User: A tryptophan in a loop of my target, a polyketide cyclase from Pseudomonas taetrolens, lies against the third helix of an 89-residue minibinder.

Target: MSTEQTASAETHDLIISRVLNASRAALWQAWSEPERLREWWCPKPWTTEVLAFDLQPGGAFHTLMSGPDGQTSDNPGSFLHVIPQSCLVVTSMLTAGWRPATPWLGFTAIITMTDEGTGCRYDVKVMHPDDATRERHEKMGFFEGWNCVIDQLEAFASKPR

Starting binder: SNNERYQRAFRMAMGLPEGVKRSGSNYNPRRATTAEIVEFLKEYIKELKEKLAKGEYSSGEEEKEDKDDLELAEEALQFYQQKLQQEQQ

This is the structural model for those sequences.
């Protein structure tokens, strides 16, 4: 089973689990270097500018995304947990230094990477404060958007660099 | 087509368009203020309502997507209007 997706009203989670054709080390490099992250983090032809990237618990994770028709999306947030090549937790609900935020779309994402065969099992669990927020995220196109980004991550991380 | 669908879905999934200017020298693509987001959402909602009223969709799926976008944009406008009010205290 290389791909599984789940939405849960009872825990307020949206879940994607996929086996990617890329090494755990390559996937981590794509995440941990902001010049690499900007290449895959949003679906083309949207582009990402990384405004702040401090890869440690409590450090800033702040992106500005720009669309082809002049749209922008400002996404402040922070890292909560960082285990190299294994686990990354990010949130929109806190900014650098554990400062509370009130975002339009509040979530905390747990991303894990585990060796599987010659590839990597890439698991994403996106947790929301209530089911109304989870449903909003899904209606906004969570599965389509996050799967597109994961496809881009896989393609980016599987190429010789 | 599929790319446009992903583009729309991502825009809504990662954070709605918060500072869209289609053209003009009075817009610089940068971080938008709360007031700029409110103004954008008002214009976006107006455009969606006009398109839905015309009803010139090639499919029911396209119409449903615009209805969903309208609902989301109206929720977002309410949120950002309240945020703007709080910032002015």
């Amino acid at each position: 089973m290389s791909t599984e997706q789940t939405a849960s009203a009872e825990t307020h989670d949206l879940i994607i689990s996929r086996v990617l054709n890329a090494s755990r080390a390559a996937l981590w490099q794509a995440w941990s270097e902001p010049e690499r992250l900007r290449e895959w983090w949003c679906p083309k032809p949207w582009t990402t500018e990384v405004l702040a990237f401090d890869l440690q618990p409590g450090g800033a994770f702040h992106t500005l995304m720009s669309g082809p028709d002049g749209q922008t999306s400002d996404n402040p947030g922070s890292f909560l947990h960082v285990i190299p090549q294994s686990c990354l937790v990010v949130t929109s609900m806190l900014t650098a230094g554990w400062r509370p935020a009130t975002p339009w779309l509040g979530f905390t994402a747990i991303i894990t990477m585990t060796d599987e065969g010659t590839g990597c099992r890439y698991d994403v669990k996106v947790m929301h404060p209530d089911d109304a927020t989870r449903e909003r995220h899904e209606k906004m196109g969570f599965f389509e958007g996050w799967n597109c980004v994961i496809d881009q991550l896989e393609a980016f991380a599987s190429k010789p660099r | 087509s599929n790319n446009e669908r992903y583009q729309r879905a991502f825009r809504m999934a990662m954070g709605l368009p918060e500072g869209v200017k289609r053209s003009g020298s009075n817009y610089n693509p940068r971080r938008a203020t709360t007031a700029e987001i409110v103004e954008f959402l008002k214009e976006y909602i107006k455009e969606l309502k006009e398109k839905l009223a015309k009803g010139e969709y090639s499919s029911g799926e396209e119409e449903k997507e615009d209805k969903d976008d309208l609902e989301l944009a109206e929720e977002a406008l309410q949120f950002y209007q309240q945020k703007l009010q709080q910032e002015q205290q």

Expert: That is the target's Trp104. All structures and binding effects here are computed, not measured. Replaced residues always belong to the binder, and the partners they touch to the target.

User: What about methionine 12 to proline with glutamate 71 to serine? Met12 packs against Met140, and Glu71 forms a salt bridge with Lys139.

Expert: The pair is predicted to be harmless. Pro12 has no steady partner, while Ser71 hydrogen-bonds to Lys139, perhaps standing in for the bridge. The start remains the running best.

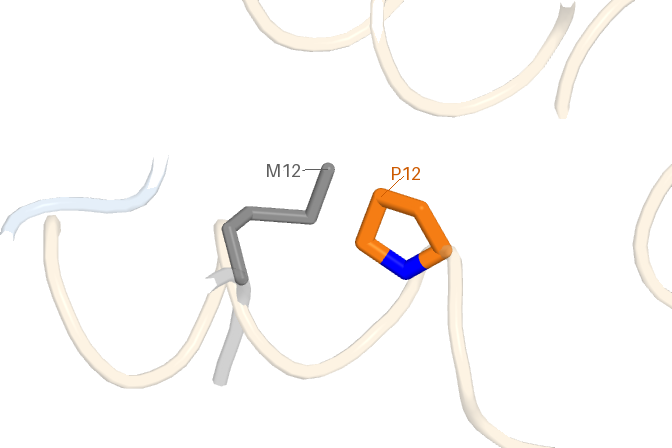
Methionine 12 to proline, with no target residue near enough to draw; close-ups show old side chains gray, new ones orange and target residues blue. Only one of the repeated predictions is pictured each time, with dashes for its possible hydrogen bonds; the text counts only contacts that most of the models share.

User: And glutamine 7 to phenylalanine with proline 17 to tyrosine? Gln7 rests on Pro45 and Trp46; Pro17 grazes Gln71 and Thr72.

Expert: Computed binding drops sharply, and no reliable pose emerges. Either new ring might be too bulky, so neither is kept.

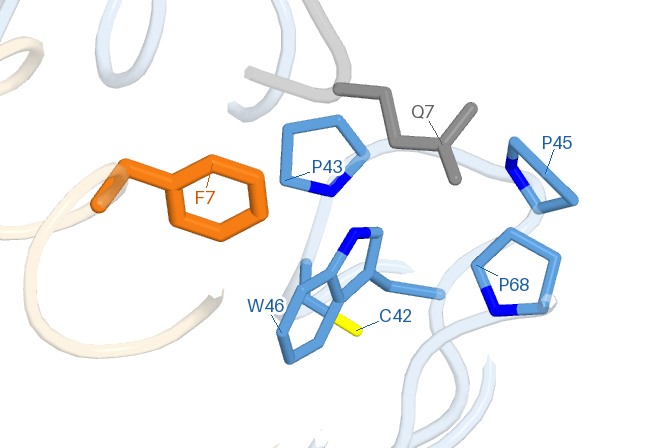
Glutamine 7 to phenylalanine, overlaid on the earlier pose near Pro45 and Trp46.

User: Phenylalanine 10 to tyrosine with methionine 14 to leucine? Both touch Met65, and Phe10 also meets Cys42, Pro43, Trp46 and Val149.

Expert: This variant scores far below the start and cannot be placed confidently. The added hydroxyl or leucine's branching may fit this hydrophobic patch poorly.

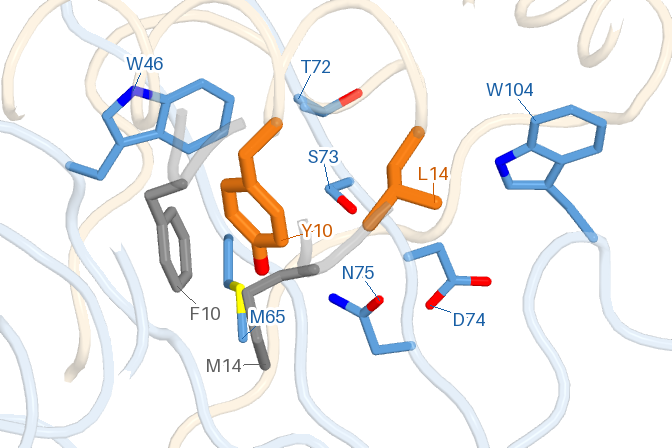
Phenylalanine 10 to tyrosine and methionine 14 to leucine, overlaid near Trp46 and Met65.

User: Suppose phenylalanine 10 to tyrosine comes with proline 17 to glycine, in the loop brushing Gln71 and Thr72.

Expert: The predicted effect is neutral, so the start stays. Tyr10 retains Met65 and hydrogen-bonds to Asn75, while Gly17 bonds backbone to backbone with Thr72. That casts suspicion on Leu14 in the previous variant, unless glycine compensates here.

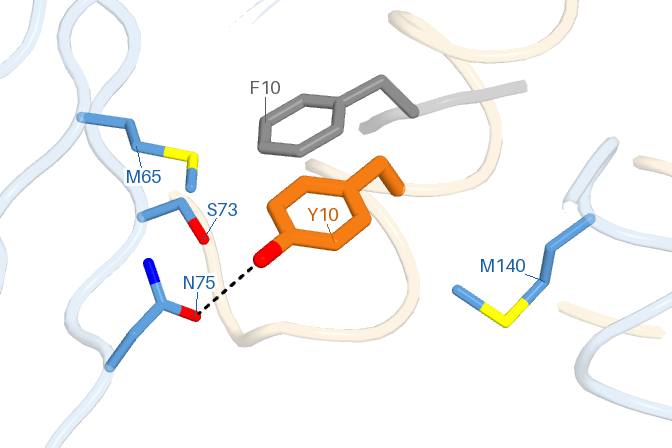
Phenylalanine 10 to tyrosine, with Met65 and Asn75.

User: How about leucine 16 to serine and glutamate 18 to proline? Both skim Thr72, and Leu16 also Ser73 and Trp104.

Expert: The modelled interaction gets stronger, making this the running best. Ser16 hydrogen-bonds to the side chain and backbone of Thr72, and Pro18 packs against Gln71. A stiffer loop with polar contacts plausibly suits this target strand.

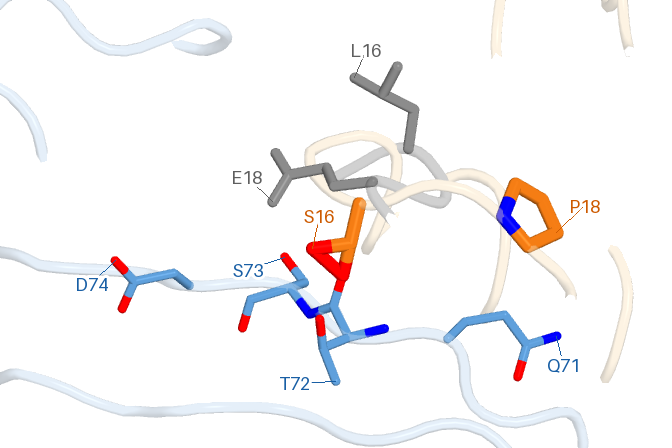
Leucine 16 to serine and glutamate 18 to proline, beside Gln71 and Thr72.

User: Alanine 13 to tyrosine with leucine 72 to serine? Ala13 has no steady partner here; Leu72 lies against Lys139 and Met140.

Expert: The predicted effect is strongly negative, with no dependable pose. Serine may remove useful hydrophobic cover from Met140, though tyrosine could also be responsible.

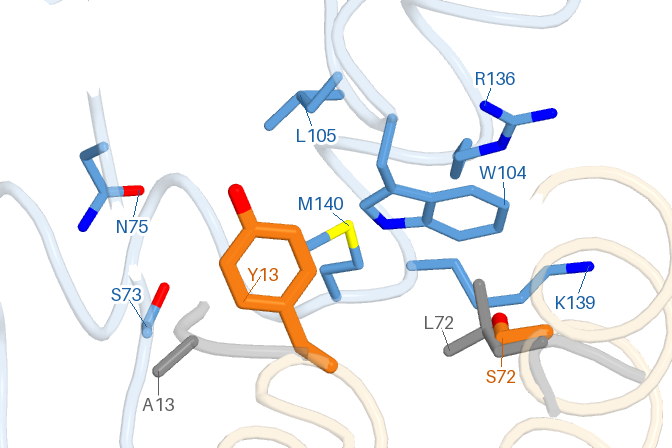
Alanine 13 to tyrosine and leucine 72 to serine, overlaid near Trp104, Lys139 and Met140.

User: Alanine 9 to serine, phenylalanine 10 to histidine and glutamate 75 to leucine? Ala9 lacks lasting contacts, Phe10 touches Trp46, and Glu75 meets Trp104 and pairs with Arg136.

Expert: Computed binding goes far down, leaving the pose uncertain. Leucine cannot form that salt bridge, but two other replacements share the suspicion.

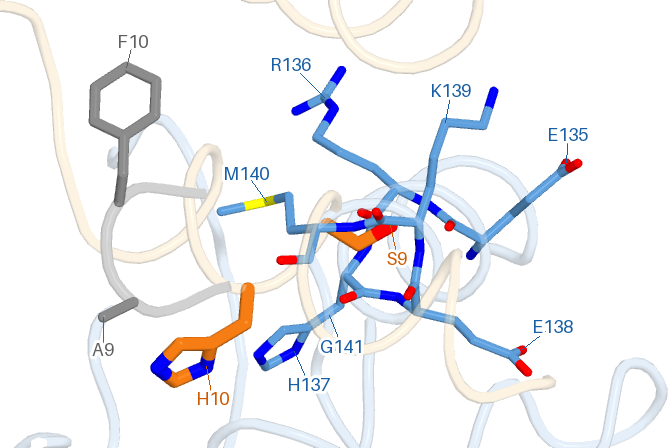
Phenylalanine 10 to histidine and alanine 9 to serine, overlaid near Arg136 and Met140.

User: Alanine 13 to phenylalanine, serine 16 to leucine and arginine 31 to lysine? Ala13 is unpartnered, Ser16 bonds to Thr72, and Arg31 touches Leu64 and pairs with Asp74.

Expert: It scores level with the running best, which stays. Phe13 packs against Met140, Leu16 loses the Thr72 bonds, and Lys31 keeps the salt bridge. Ser16 thus seems dispensable, unless gains elsewhere offset its loss.

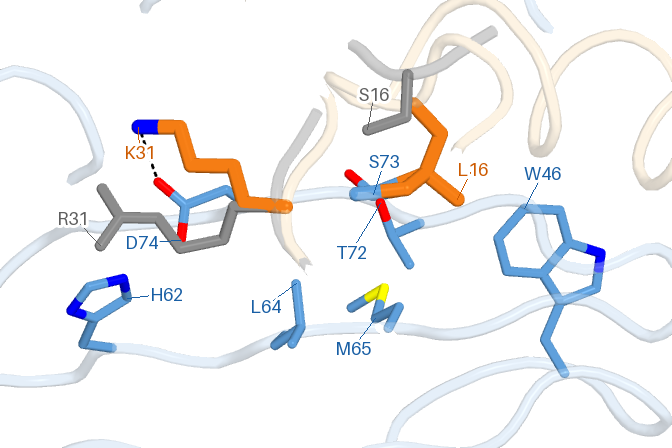
Arginine 31 to lysine and serine 16 to leucine, with Leu64, Thr72 and Asp74.

User: Tyrosine 6 to histidine, lysine 21 to glutamine and leucine 72 to valine? Tyr6 now has no stable contact, Lys21 touches Asp69, and Leu72 meets Lys139 and Met140.

Expert: Together they are predicted to be helpful, and become the running best. His6 packs against Pro45, and its backbone bonds to Trp46. Gln21 hydrogen-bonds to Gly70 and Thr72, while Val72 covers Arg136 and Met140. The binder's Met14 also gains Trp146 and Val149, so the benefit may be spread around.

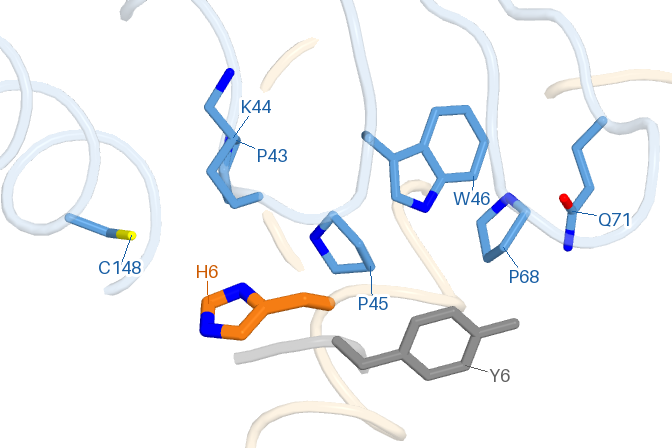
Tyrosine 6 to histidine, near Pro45 and Trp46.

User: Alanine 13 to asparagine with arginine 31 to lysine? Ala13 now touches Met140, Gly141 and Phe142, its backbone bonding to His137; Arg31 rests on Asp74.

Expert: Computed binding holds steady, and the running best stands. Asn13 moves to Trp46 and Lys31 forms a salt bridge with Asp74, possibly an even trade.

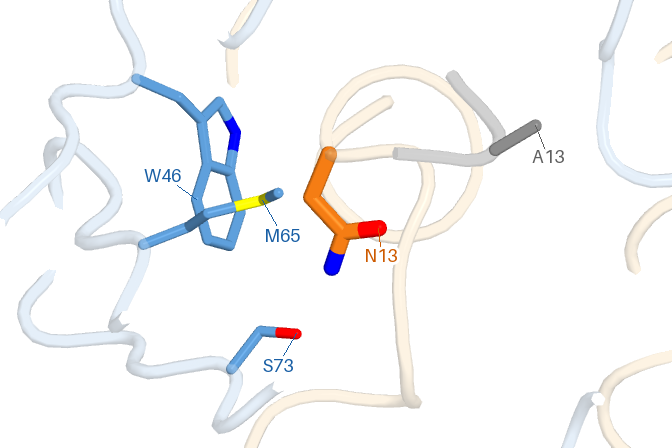
Alanine 13 to asparagine, with Trp46, Met65 and Ser73.

User: Alanine 9 to isoleucine, phenylalanine 10 to tyrosine and arginine 30 to glycine? Ala9 grazes Trp46, Phe10 holds no steady contact, and Arg30's backbone bonds to Thr72.

Expert: The modelled interaction gets much weaker, without a trustworthy pose. Tyr10 was tolerated once, so crowding by isoleucine or loop loosening by glycine seems likelier.

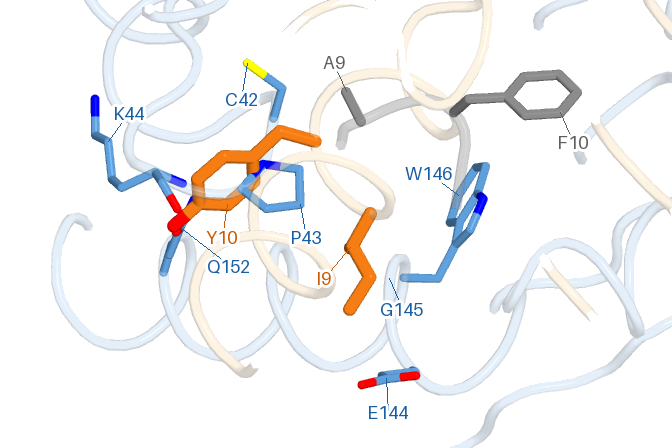
Phenylalanine 10 to tyrosine and alanine 9 to isoleucine, overlaid near Pro43 and Trp146.

User: Glycine 15 to lysine with alanine 32 to glutamate? Gly15 lightly touches Ser73, Asn75 and Met140; Ala32 brushes Thr72.

Expert: They are predicted to be very harmful. Glu32 hydrogen-bonds to Thr72, but Lys15 only skims Ser73, Trp104 and Leu105. The binder's Ala13 loses His137, and its Met14 loses Trp146 and Val149. A long side chain replacing glycine may displace the first helix.

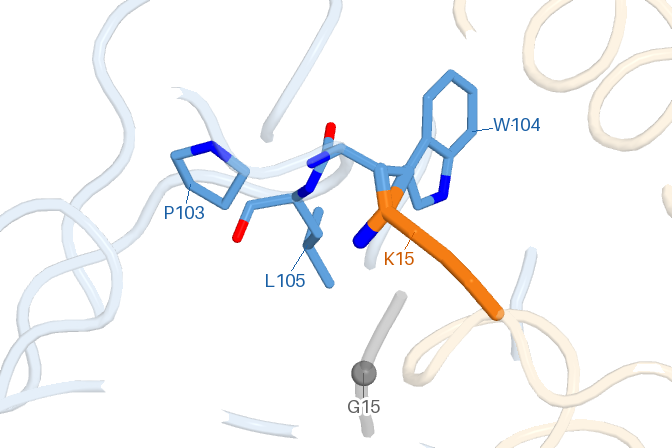
Glycine 15 to lysine, near Pro103, Trp104 and Leu105.

User: Glutamine 7 to leucine, phenylalanine 10 to methionine and methionine 14 to glutamine? Gln7 touches Pro45, Phe10 nothing steadily, and Met14 nestles among Pro43, Met65, Trp146 and Val149.

Expert: This falls far below the running best in the predictions. Leu7 and Met10 merely graze Trp46, while Gln14 meets Met65 and Asn75. A polar amide probably suits methionine's hydrophobic site poorly, though it is not tested alone.

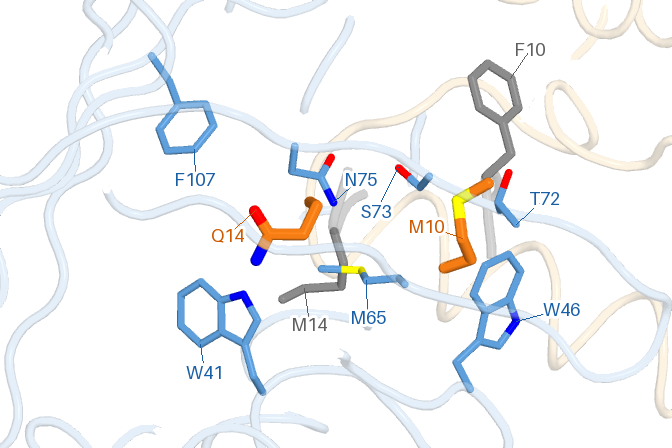
Methionine 14 to glutamine and phenylalanine 10 to methionine, with Trp46, Met65 and Asn75.

User: Glutamine 7 to lysine with arginine 31 to lysine? They rest on Pro45 and Asp74, respectively.

Expert: The predicted effect is positive, giving a new running best. Lys7 has no steady partner and Lys31 stays on Asp74, so their own contacts don't explain it. The first helix may be resettling: the binder's Arg8 gains Glu144 and Cys148 and its Ala9 gains Pro43, while its Met14 leaves Met65 and Trp146.

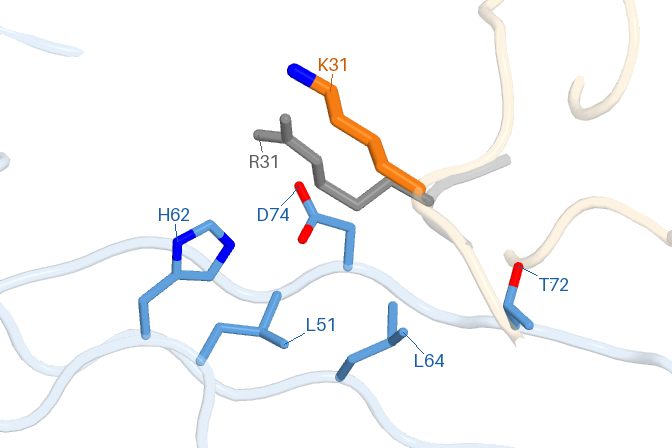
Arginine 31 to lysine, near Leu64 and Asp74.

User: Valine 20 to histidine, arginine 30 to asparagine and alanine 76 to tryptophan? Val20 skims Asp69, Gly70 and Gln71, Arg30's backbone bonds to Thr72, and Ala76 sits against Trp104.

Expert: Computed binding goes down steeply, and no convincing pose remains. Tryptophan may crowd Trp104, though either loop replacement could contribute.

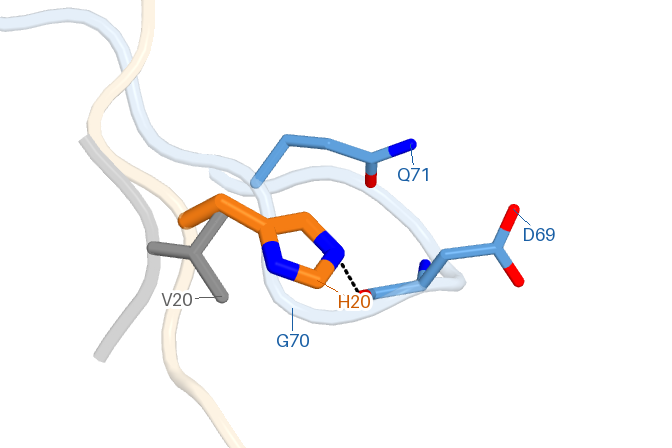
Valine 20 to histidine, beside Asp69, Gly70 and Gln71.

User: Which design comes out best?

Expert: The one carrying His6, Lys7, Ser16, Pro18, Gln21, Lys31 and Val72. It scores far above the start, with a confidently modelled interface.

Final binder: SNNERHKRAFRMAMGSPPGVQRSGSNYNPRKATTAEIVEFLKEYIKELKEKLAKGEYSSGEEEKEDKDDLEVAEEALQFYQQKLQQEQQ

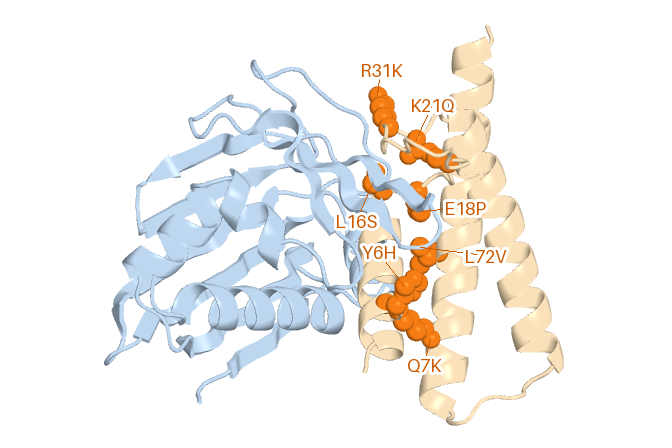
The final complex, target pale blue and binder pale orange, with changed side chains as orange spheres.

User: What does this target want from a binder?

Expert: The predictions favor surrounding the target's Trp104 with the binder's small Ala76, aromatic Phe79 and Tyr80, and Glu75, which also pairs with Arg136. Binder position 72 suits a hydrophobic side chain against Met140, and position 71 a polar partner for Lys139.

Along the target strand from Gly70 to Asp74, they favor backbone hydrogen bonds from binder positions 16, 19, 21 and 30, with proline at 18 and a positive side chain at 31.

The binder's first helix covers the target's Pro43, Trp46 and Val149 with largely nonpolar side chains, finally Ala9, Phe10, Met12 and Ala13. Its contacts shift between models, so those pairings are less certain.

Variants that replace the binder's Ala9, Met14, Gly15, Arg30, Glu75 or Ala76, put serine at 72, or add rings at 7 and 17 all have much weaker predicted binding. Each involves several replacements, so these are changes to be wary of, with no single cause established.